Side-chain edits in a nanobody against a citrate-binding protein-like target

A surface that mixes charged groups, histidines and exposed nonpolar side chains poses an awkward problem: a binder must displace water from it while giving each buried polar group a new partner. Here that surface belongs to a citrate-binding protein-like target from the PACMAD clade of grasses, and the binder is a nanobody. All structures and binding effects are computed rather than measured, and could be mistaken.

Target sequence: SLSLSLSLSLSTSKQRVYSSGVWQFEGYGYIPCGTSGASVMQIFGAAEHATTLMLHVYGGRLTYYHDVAAAGVVDAAIYDRWFRLNVIHDVAASNVTVFVDGERRLTAPGRGGDSHYFKFGVYGQSRNGMSYRMESRWRDVKVFTKCST

Starting nanobody: QVQLVESGGGLVQPGGSLRLSCVASGFGNFNYSGFDFGWFRQAPGKEREGLSLIINGYGEYTSYSDSVKGRFTISRDNAKNTVYLQMNSLKPEDTAVYYCVAEDETKGILKEYWGQGTQVTVSS

Here is the predicted structure of the unmutated complex.
């Protein structure tokens, strides 16, 4: 099951929709062993694709989309622990940066588009590799934007 | 229906080079430029191994496994709907069937299309 993120912003609808600026997702995730072939976190919205970022899980590896090569492995052993995830999207610079437990693990280009929002949960991604059960748990999810404060 | 046809495989001596091609067709309502592409291989008795990925965006993303980094180069020619894998400094360990994969990402769901594969054999 999901829906452990109890902030009012999560219970009411999609997260904040943005078209510009620098935005950051922060959340604590937990993926039980056995979940595979799923997307667990996304930046939705791109010019020629549905998403600017997907973080997938394959056999305990958290990956950039389906990139299971070393460069695309965001975390090699994500199962059965709480981890802190921070994802920064700089729209003007067209850049996405992913941190796990405070360490930068991935930098990738943006994919354009005129509206974006963060998503998290469990979404089956490959019919030929999806686990029978898929679960992610999320708590303390927050979305920030750069401001004058 | 999306189809991927690989070519360019064959027998080559260690240290040699090959360029694999993957021609994509059958898009119907799909847009070729909206697909991401990759190369995988599978040697006898081994699990399928991801080699390289090319993801289109604002500033193209390419990725390589450690086993091929520095020796293989992925590229695409959108005018020809073709993805290439330039393989240099080939080793016997590179012997495998090589597959082209297209990934279509719609509504946050990734769909994969696989080619039939092309055999690469590196032997002295």
């Amino acid at each position: 099951s999901l829906s452990l993120s109890l902030s009012l912003s999560l219970s009411t609808s999609k997260q904040r929709v943005y078209s510009s600026g620098v935005w950051q997702f922060e959340g604590y995730g937990y993926i039980p062993c056995g979940t595979s072939g799923a997307s667990v976190m996304q930046i939705f919205g791109a010019a020629e694709h549905a998403t600017t970022l997907m973080l997938h899980v394959y056999g305990g590896r958290l990956t950039y989309y389906h990139d299971v090569a070393a460069a695309g492995v965001v975390d090699a052993a994500i199962y059965d622990r709480w981890f802190r995830l921070n994802v920064i999207h700089d729209v003007a610079a067209s850049n996405v940066t992913v941190f796990v437990d405070g360490e930068r693990r991935l930098t990738a280009p943006g994919r354009g588009g005129d509206s974006h929002y963060f998503k998290f949960g469990v979404y089956g991604q490959s019919r030929n590799g999806m686990s029978y059960r898929m679960e992610s748990r999320w708590r303390d999810v927050k979305v920030f934007t750069k401001c004058s404060t | 229906q999306v189809q991927l046809v690989e070519s360019g495989g064959g027998l080559v001596q260690p240290g040699g080079s090959l360029r694999l091609s993957c021609v994509a067709s059958g898009f119907g309502n799909f847009n070729y430029s909206g697909f991401d592409f990759g190369w995988f291989r599978q040697a006898p008795g081994k699990e399928r191994e991801g080699l390289s990925l090319i993801i289109n965006g604002y500033g193209e993303y390419t990725s390589y496994s450690d086993s091929v980094k520095g020796r293989f180069t992925i590229s695409r020619d959108n005018a020809k709907n073709t993805v290439y894998l330039q393989m240099n400094s080939l080793k016997p360990e590179d012997t495998a069937v090589y597959y082209c994969v297209a990934e279509d990402e719609t509504k946050g769901i990734l769909k994969e299309y696989w080619g039939q594969g092309t055999q690469v054999t590196v032997s002295s």

Numbering runs sequentially along each chain, without an antibody scheme. Each variant is compared with the parent sequence, the best design up to that point.

The first variant combines G57V and Y61H in CDR2. Gly57 grazes target Gly110 and Arg111, while Tyr61 rests on target Tyr64 and Pro109 and hydrogen-bonds to Asp67. Predicted binding falls sharply, and the parent sequence stays. No reliable pose emerges. Valine may strain a turn that needs glycine, or histidine may fail to replace tyrosine's contacts.

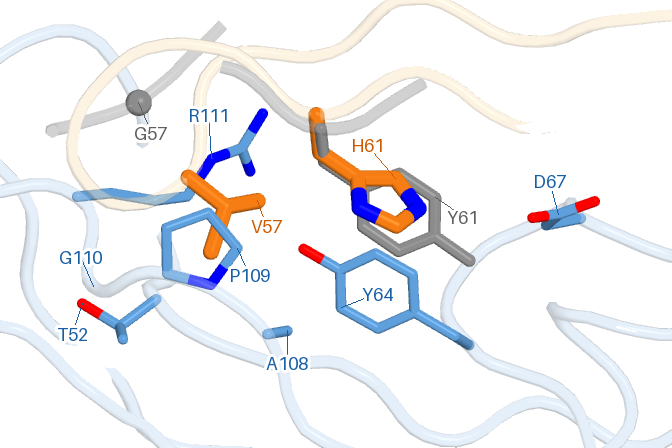
G57V and Y61H are laid onto the parent's pose near target Tyr64, Asp67, Pro109 and Arg111, with old side chains gray, new ones orange and target residues blue. The close-ups each come from a single predicted structure, whose polar contacts are dashed; the text follows the consensus of the predictions, so the two can differ.

Next come L53R and Y58K. Leu53 lies against target Asp67, and Tyr58 shares a backbone hydrogen bond with target Gly110. This form is predicted to grip more tightly and becomes the parent sequence. Arg53 still meets Asp67, while Lys58 has no lasting contact. A positive side chain plausibly suits an acidic neighbor better than leucine does, though either edit could be responsible.

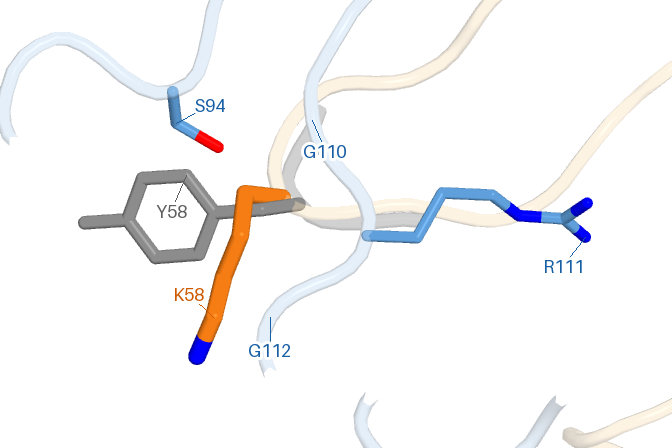
Y58K is shown near target Ser94, Gly110 and Arg111.

K58P replaces that free lysine, and L110I alters a CDR3 leucine that touches target Met54, His56 and Tyr65. Binding would probably be compromised, so neither is kept. Pro58 meets target Gly110 and Arg111, and Ile110 adds target His66, so lost contacts are no explanation. Proline's rigidity or isoleucine's branching near the backbone may strain a loop.

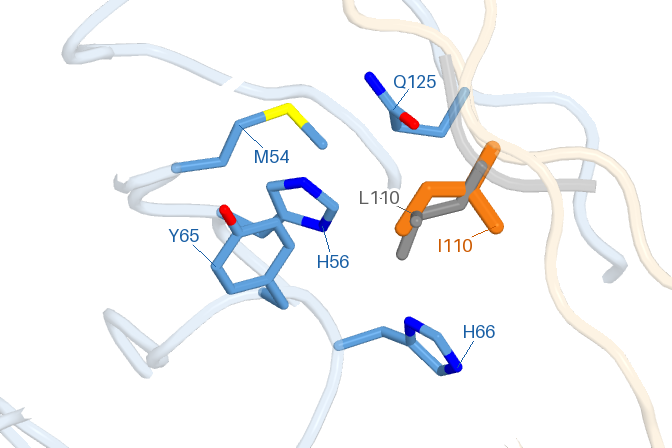
L110I is shown among target Met54, His56, Tyr65 and His66.

E105D shortens a CDR3 glutamate that lies against target Ala50, Thr51 and Met54 and hydrogen-bonds to Thr51. In predicted binding the variant is improved, and the edit is carried forward. Asp105 keeps the Thr51 bonds, adds one to the Ala50 backbone and forms a salt bridge with target Arg111. The shorter chain probably seats its carboxylate better against this loop, with less flexibility to lose on binding.

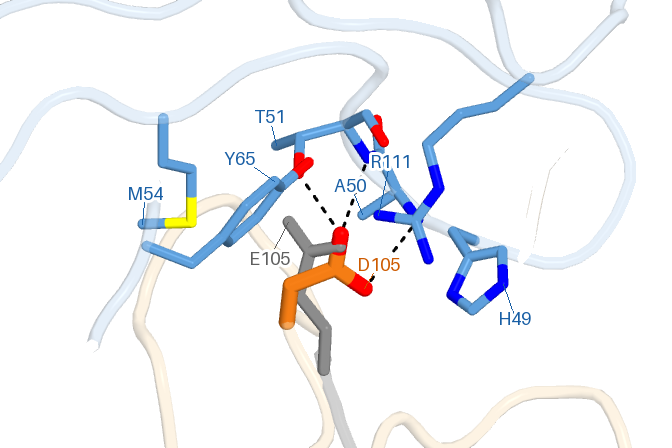
E105D is shown with target His49, Ala50, Thr51 and Arg111.

L110F puts a ring where leucine meets target Met54, His56 and Tyr65. The binder bearing it is predicted to perform like the parent sequence, which stays. Phe110 also reaches target His66 and Gln125 and makes a backbone bond with Ser126. Losses elsewhere may offset this, as binder Arg53 leaves His66 and binder Asp105 loses its salt bridge.

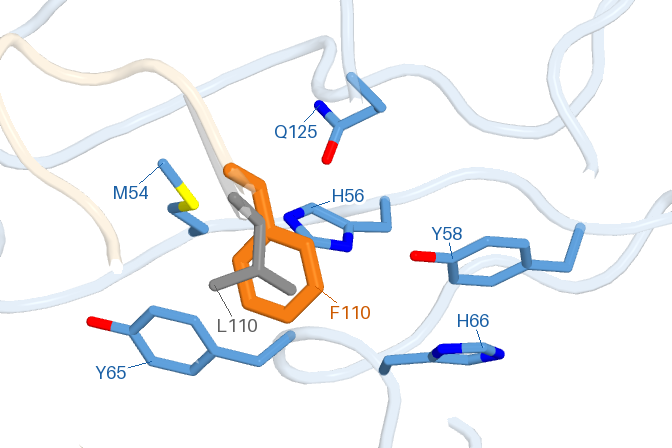
L110F is shown among target Met54, His56, Tyr65, His66 and Gln125.

F30L changes a CDR1 residue with no stable target contact, and I109Y a CDR3 residue that brushes target Met54. Computed binding is flat, and neither is retained. Leu30 remains unengaged, and Tyr109 only skims target Gln42, Met54 and Tyr123, suggesting that both positions are peripheral.

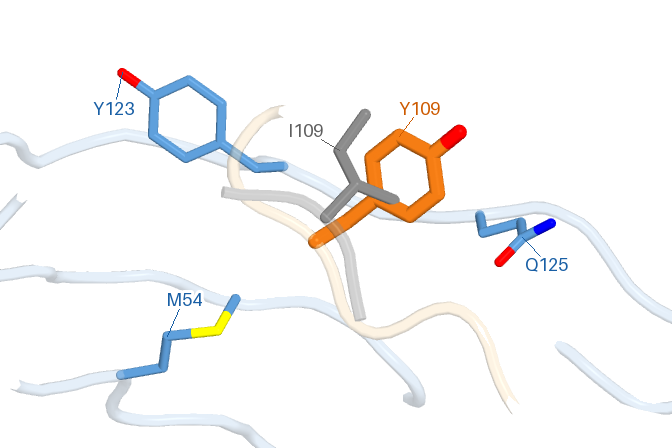
I109Y is shown near target Met54, Tyr123 and Gln125.

R53K is paired with E103N. Arg53 leans on target His66 and Asp67 and hydrogen-bonds to the His66 backbone, while Glu103 lightly touches His66. This form is expected to hold less tightly and is set aside. Lys53 keeps the packing without the hydrogen bond, and Asn103 has no consistent partner. A weaker hold around His66 could come from either edit.

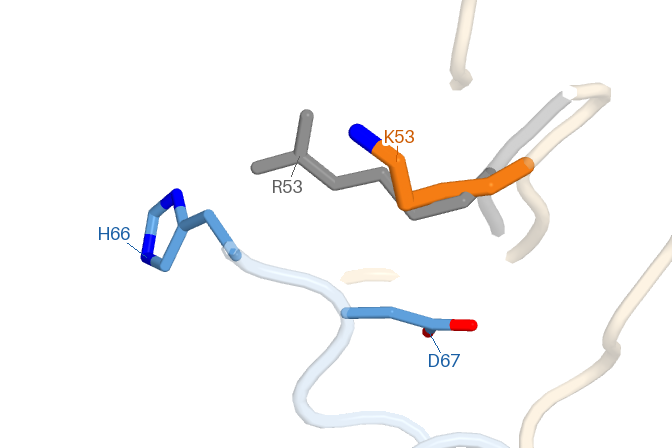
R53K is shown beside target His66 and Asp67.

In the F35H and G108Y variant, the original Phe35 grazes target His49, and Gly108 bonds through its backbone to target Gln42. Binding would probably suffer, so the parent sequence stands. His35 remains marginal, while Tyr108 lies against target Tyr123 and bonds to Gln125 instead. A ring replacing glycine may displace CDR3, although His35 could also contribute.

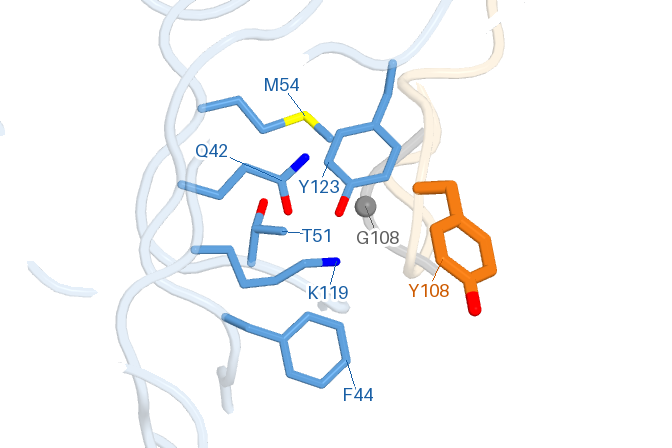
G108Y is shown near target Gln42, Phe44 and Tyr123.

N56S shrinks a CDR2 asparagine whose backbone hydrogen-bonds to target Arg111. Modelled binding is essentially unchanged, and asparagine stays. Ser56 makes the same bond, which likely explains the tolerance, since a backbone interaction can survive a smaller side chain.

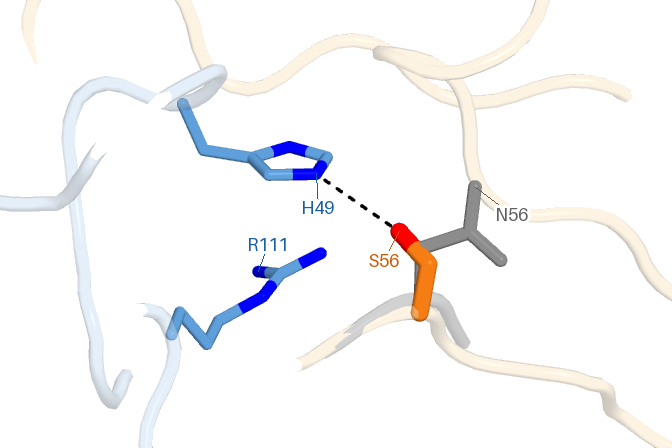
N56S is shown with target His49 and Arg111.

T106V is combined with L110F. Thr106 brushes target Ala50, and Leu110 sits on target Met54, His56 and Tyr65. The binder bearing both is predicted to outperform the parent sequence and replaces it. Phe110 again adds target His66, Gln125 and Ser126, while Val106 only skims Ala50. Because L110F alone is neutral in the same parent, valine appears to make the difference, at least alongside phenylalanine. Its contacts do not show why.

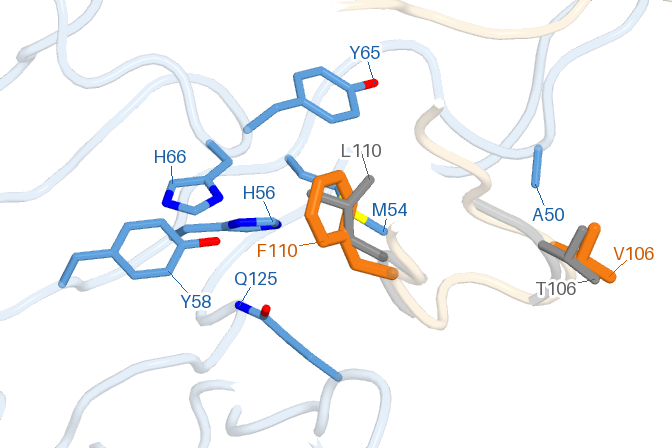
T106V and L110F are shown with target Ala50, Met54, His56 and Tyr65.

D36N removes the charge from a CDR1 aspartate that forms a salt bridge with target Arg111. Predicted binding goes down, and the edit is dropped. Asn36 hardly reaches the arginine, and binder Ser33 loses its bond to target Glu48. Asparagine is close to aspartate in size, so charge is probably what matters.

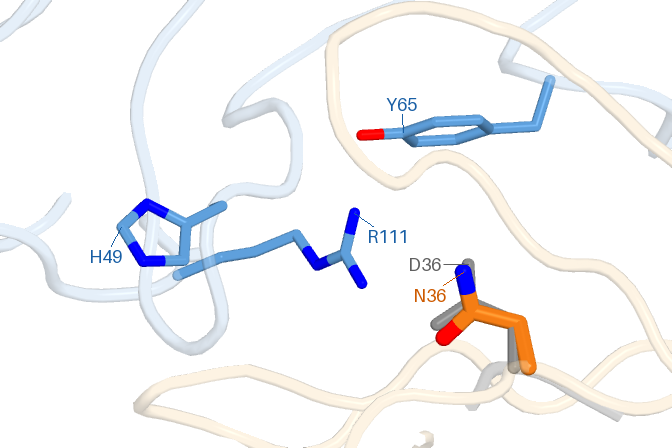
D36N is shown near target His49, Tyr65 and Arg111.

R53K now comes alone. In this parent, Arg53 lies against target Tyr65 and Asp67, close to the like charge of target Arg111. The lysine form is predicted to grip less tightly, so arginine stays. Lys53 keeps Asp67 but loses Tyr65, and binder Ile55 and Asn56 lose contacts with Arg111. Positive charge alone seems insufficient here, and arginine's broad, flat end may supply packing that lysine cannot.

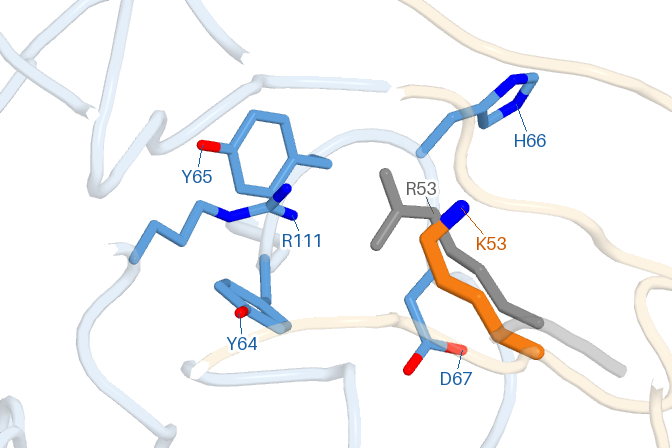
R53K is shown with target Tyr65, Asp67 and Arg111.

N56H enlarges the binder's Asn56, which now touches target His49 and hydrogen-bonds to Arg111. Binding would probably be weakened, and the edit is not kept. The histidine contacts both residues but lacks the hydrogen bond, and binder Ile55 comes off Arg111. Given that serine is tolerated, the ring may be too bulky.

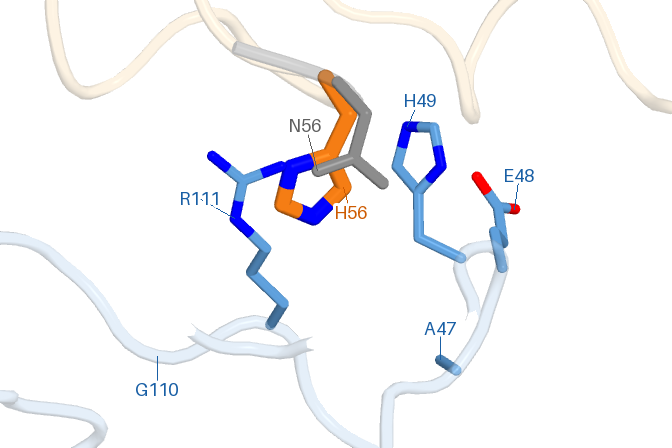
N56H is shown near target Glu48, His49 and Arg111.

I55Q comes with D105N. Ile55 rests on target Pro109 and Arg111, while Asp105 hydrogen-bonds to target His49, Thr51 and the backbones of Ala50 and Thr51. In predicted binding this variant is severely impaired, and it is discarded. Gln55 keeps its packing and adds a bond to the target's Gly110 backbone, but Asn105 loses His49 and Ala50. An amide accepts hydrogen bonds less well than a carboxylate, which is a plausible cause, though the polar residue at 55 may also carry a cost.

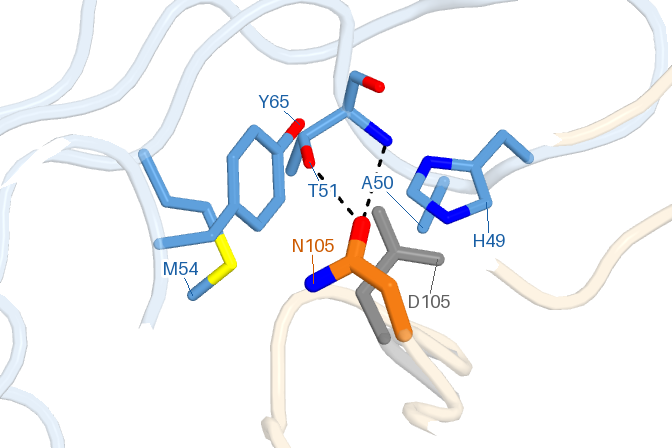
D105N is shown with target His49, Ala50, Thr51 and Met54.

N56E is paired with F110V. Asn56 engages target His49 and Arg111, and Phe110 covers target Met54, His56, Tyr65, His66 and Gln125. This binder is predicted to fall far short of the parent sequence, which stays. Glu56 gains a salt bridge to Arg111 and a bond to His49, but Val110 retains packing only with Met54, alongside a backbone bond to Gln125. Valine probably leaves the patch underfilled, although the longer glutamate cannot be cleared of blame.

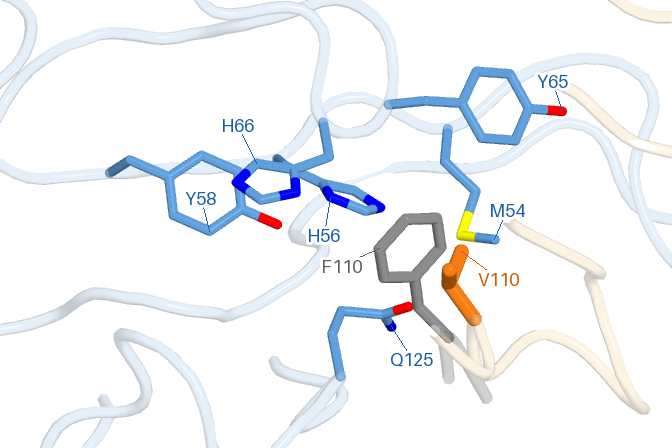
F110V is shown among target Met54, His56, Tyr65, His66 and Gln125.

The best design overall carries L53R, Y58K, E105D, T106V and L110F. Its predicted binding is far better than that of the start, and its interface is modelled with confidence.

Final nanobody: QVQLVESGGGLVQPGGSLRLSCVASGFGNFNYSGFDFGWFRQAPGKEREGLSRIINGKGEYTSYSDSVKGRFTISRDNAKNTVYLQMNSLKPEDTAVYYCVAEDDVKGIFKEYWGQGTQVTVSS

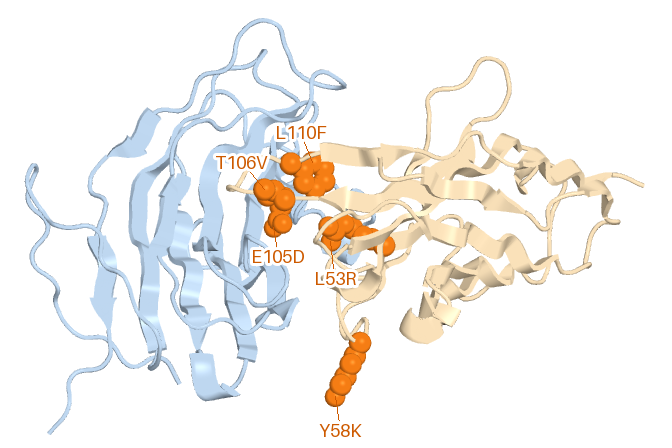
The whole final complex shows the target in pale blue and the binder in pale orange, with side chains that differ from the start as orange spheres.

Against this target, the predictions favor aspartate at binder position 36 to pair with target Arg111, and another at 105 to accept hydrogen bonds from the target's His49 to Thr51 loop. They favor arginine at 53 against target Tyr65 and Asp67, and a large nonpolar residue at 110 over target Met54 and His56, best as phenylalanine together with valine at 106. Binder position 56 suits a small polar side chain, while 30 and 109 tolerate the edits tried.

The predictions argue against neutralizing binder position 36, or placing lysine at 53 or histidine at 56. With less certainty, because those edits come in pairs, they also favor keeping the binder's Ile55, Gly57, Tyr61 and Gly108, and avoiding proline at 58, asparagine at 105 and valine or isoleucine at 110.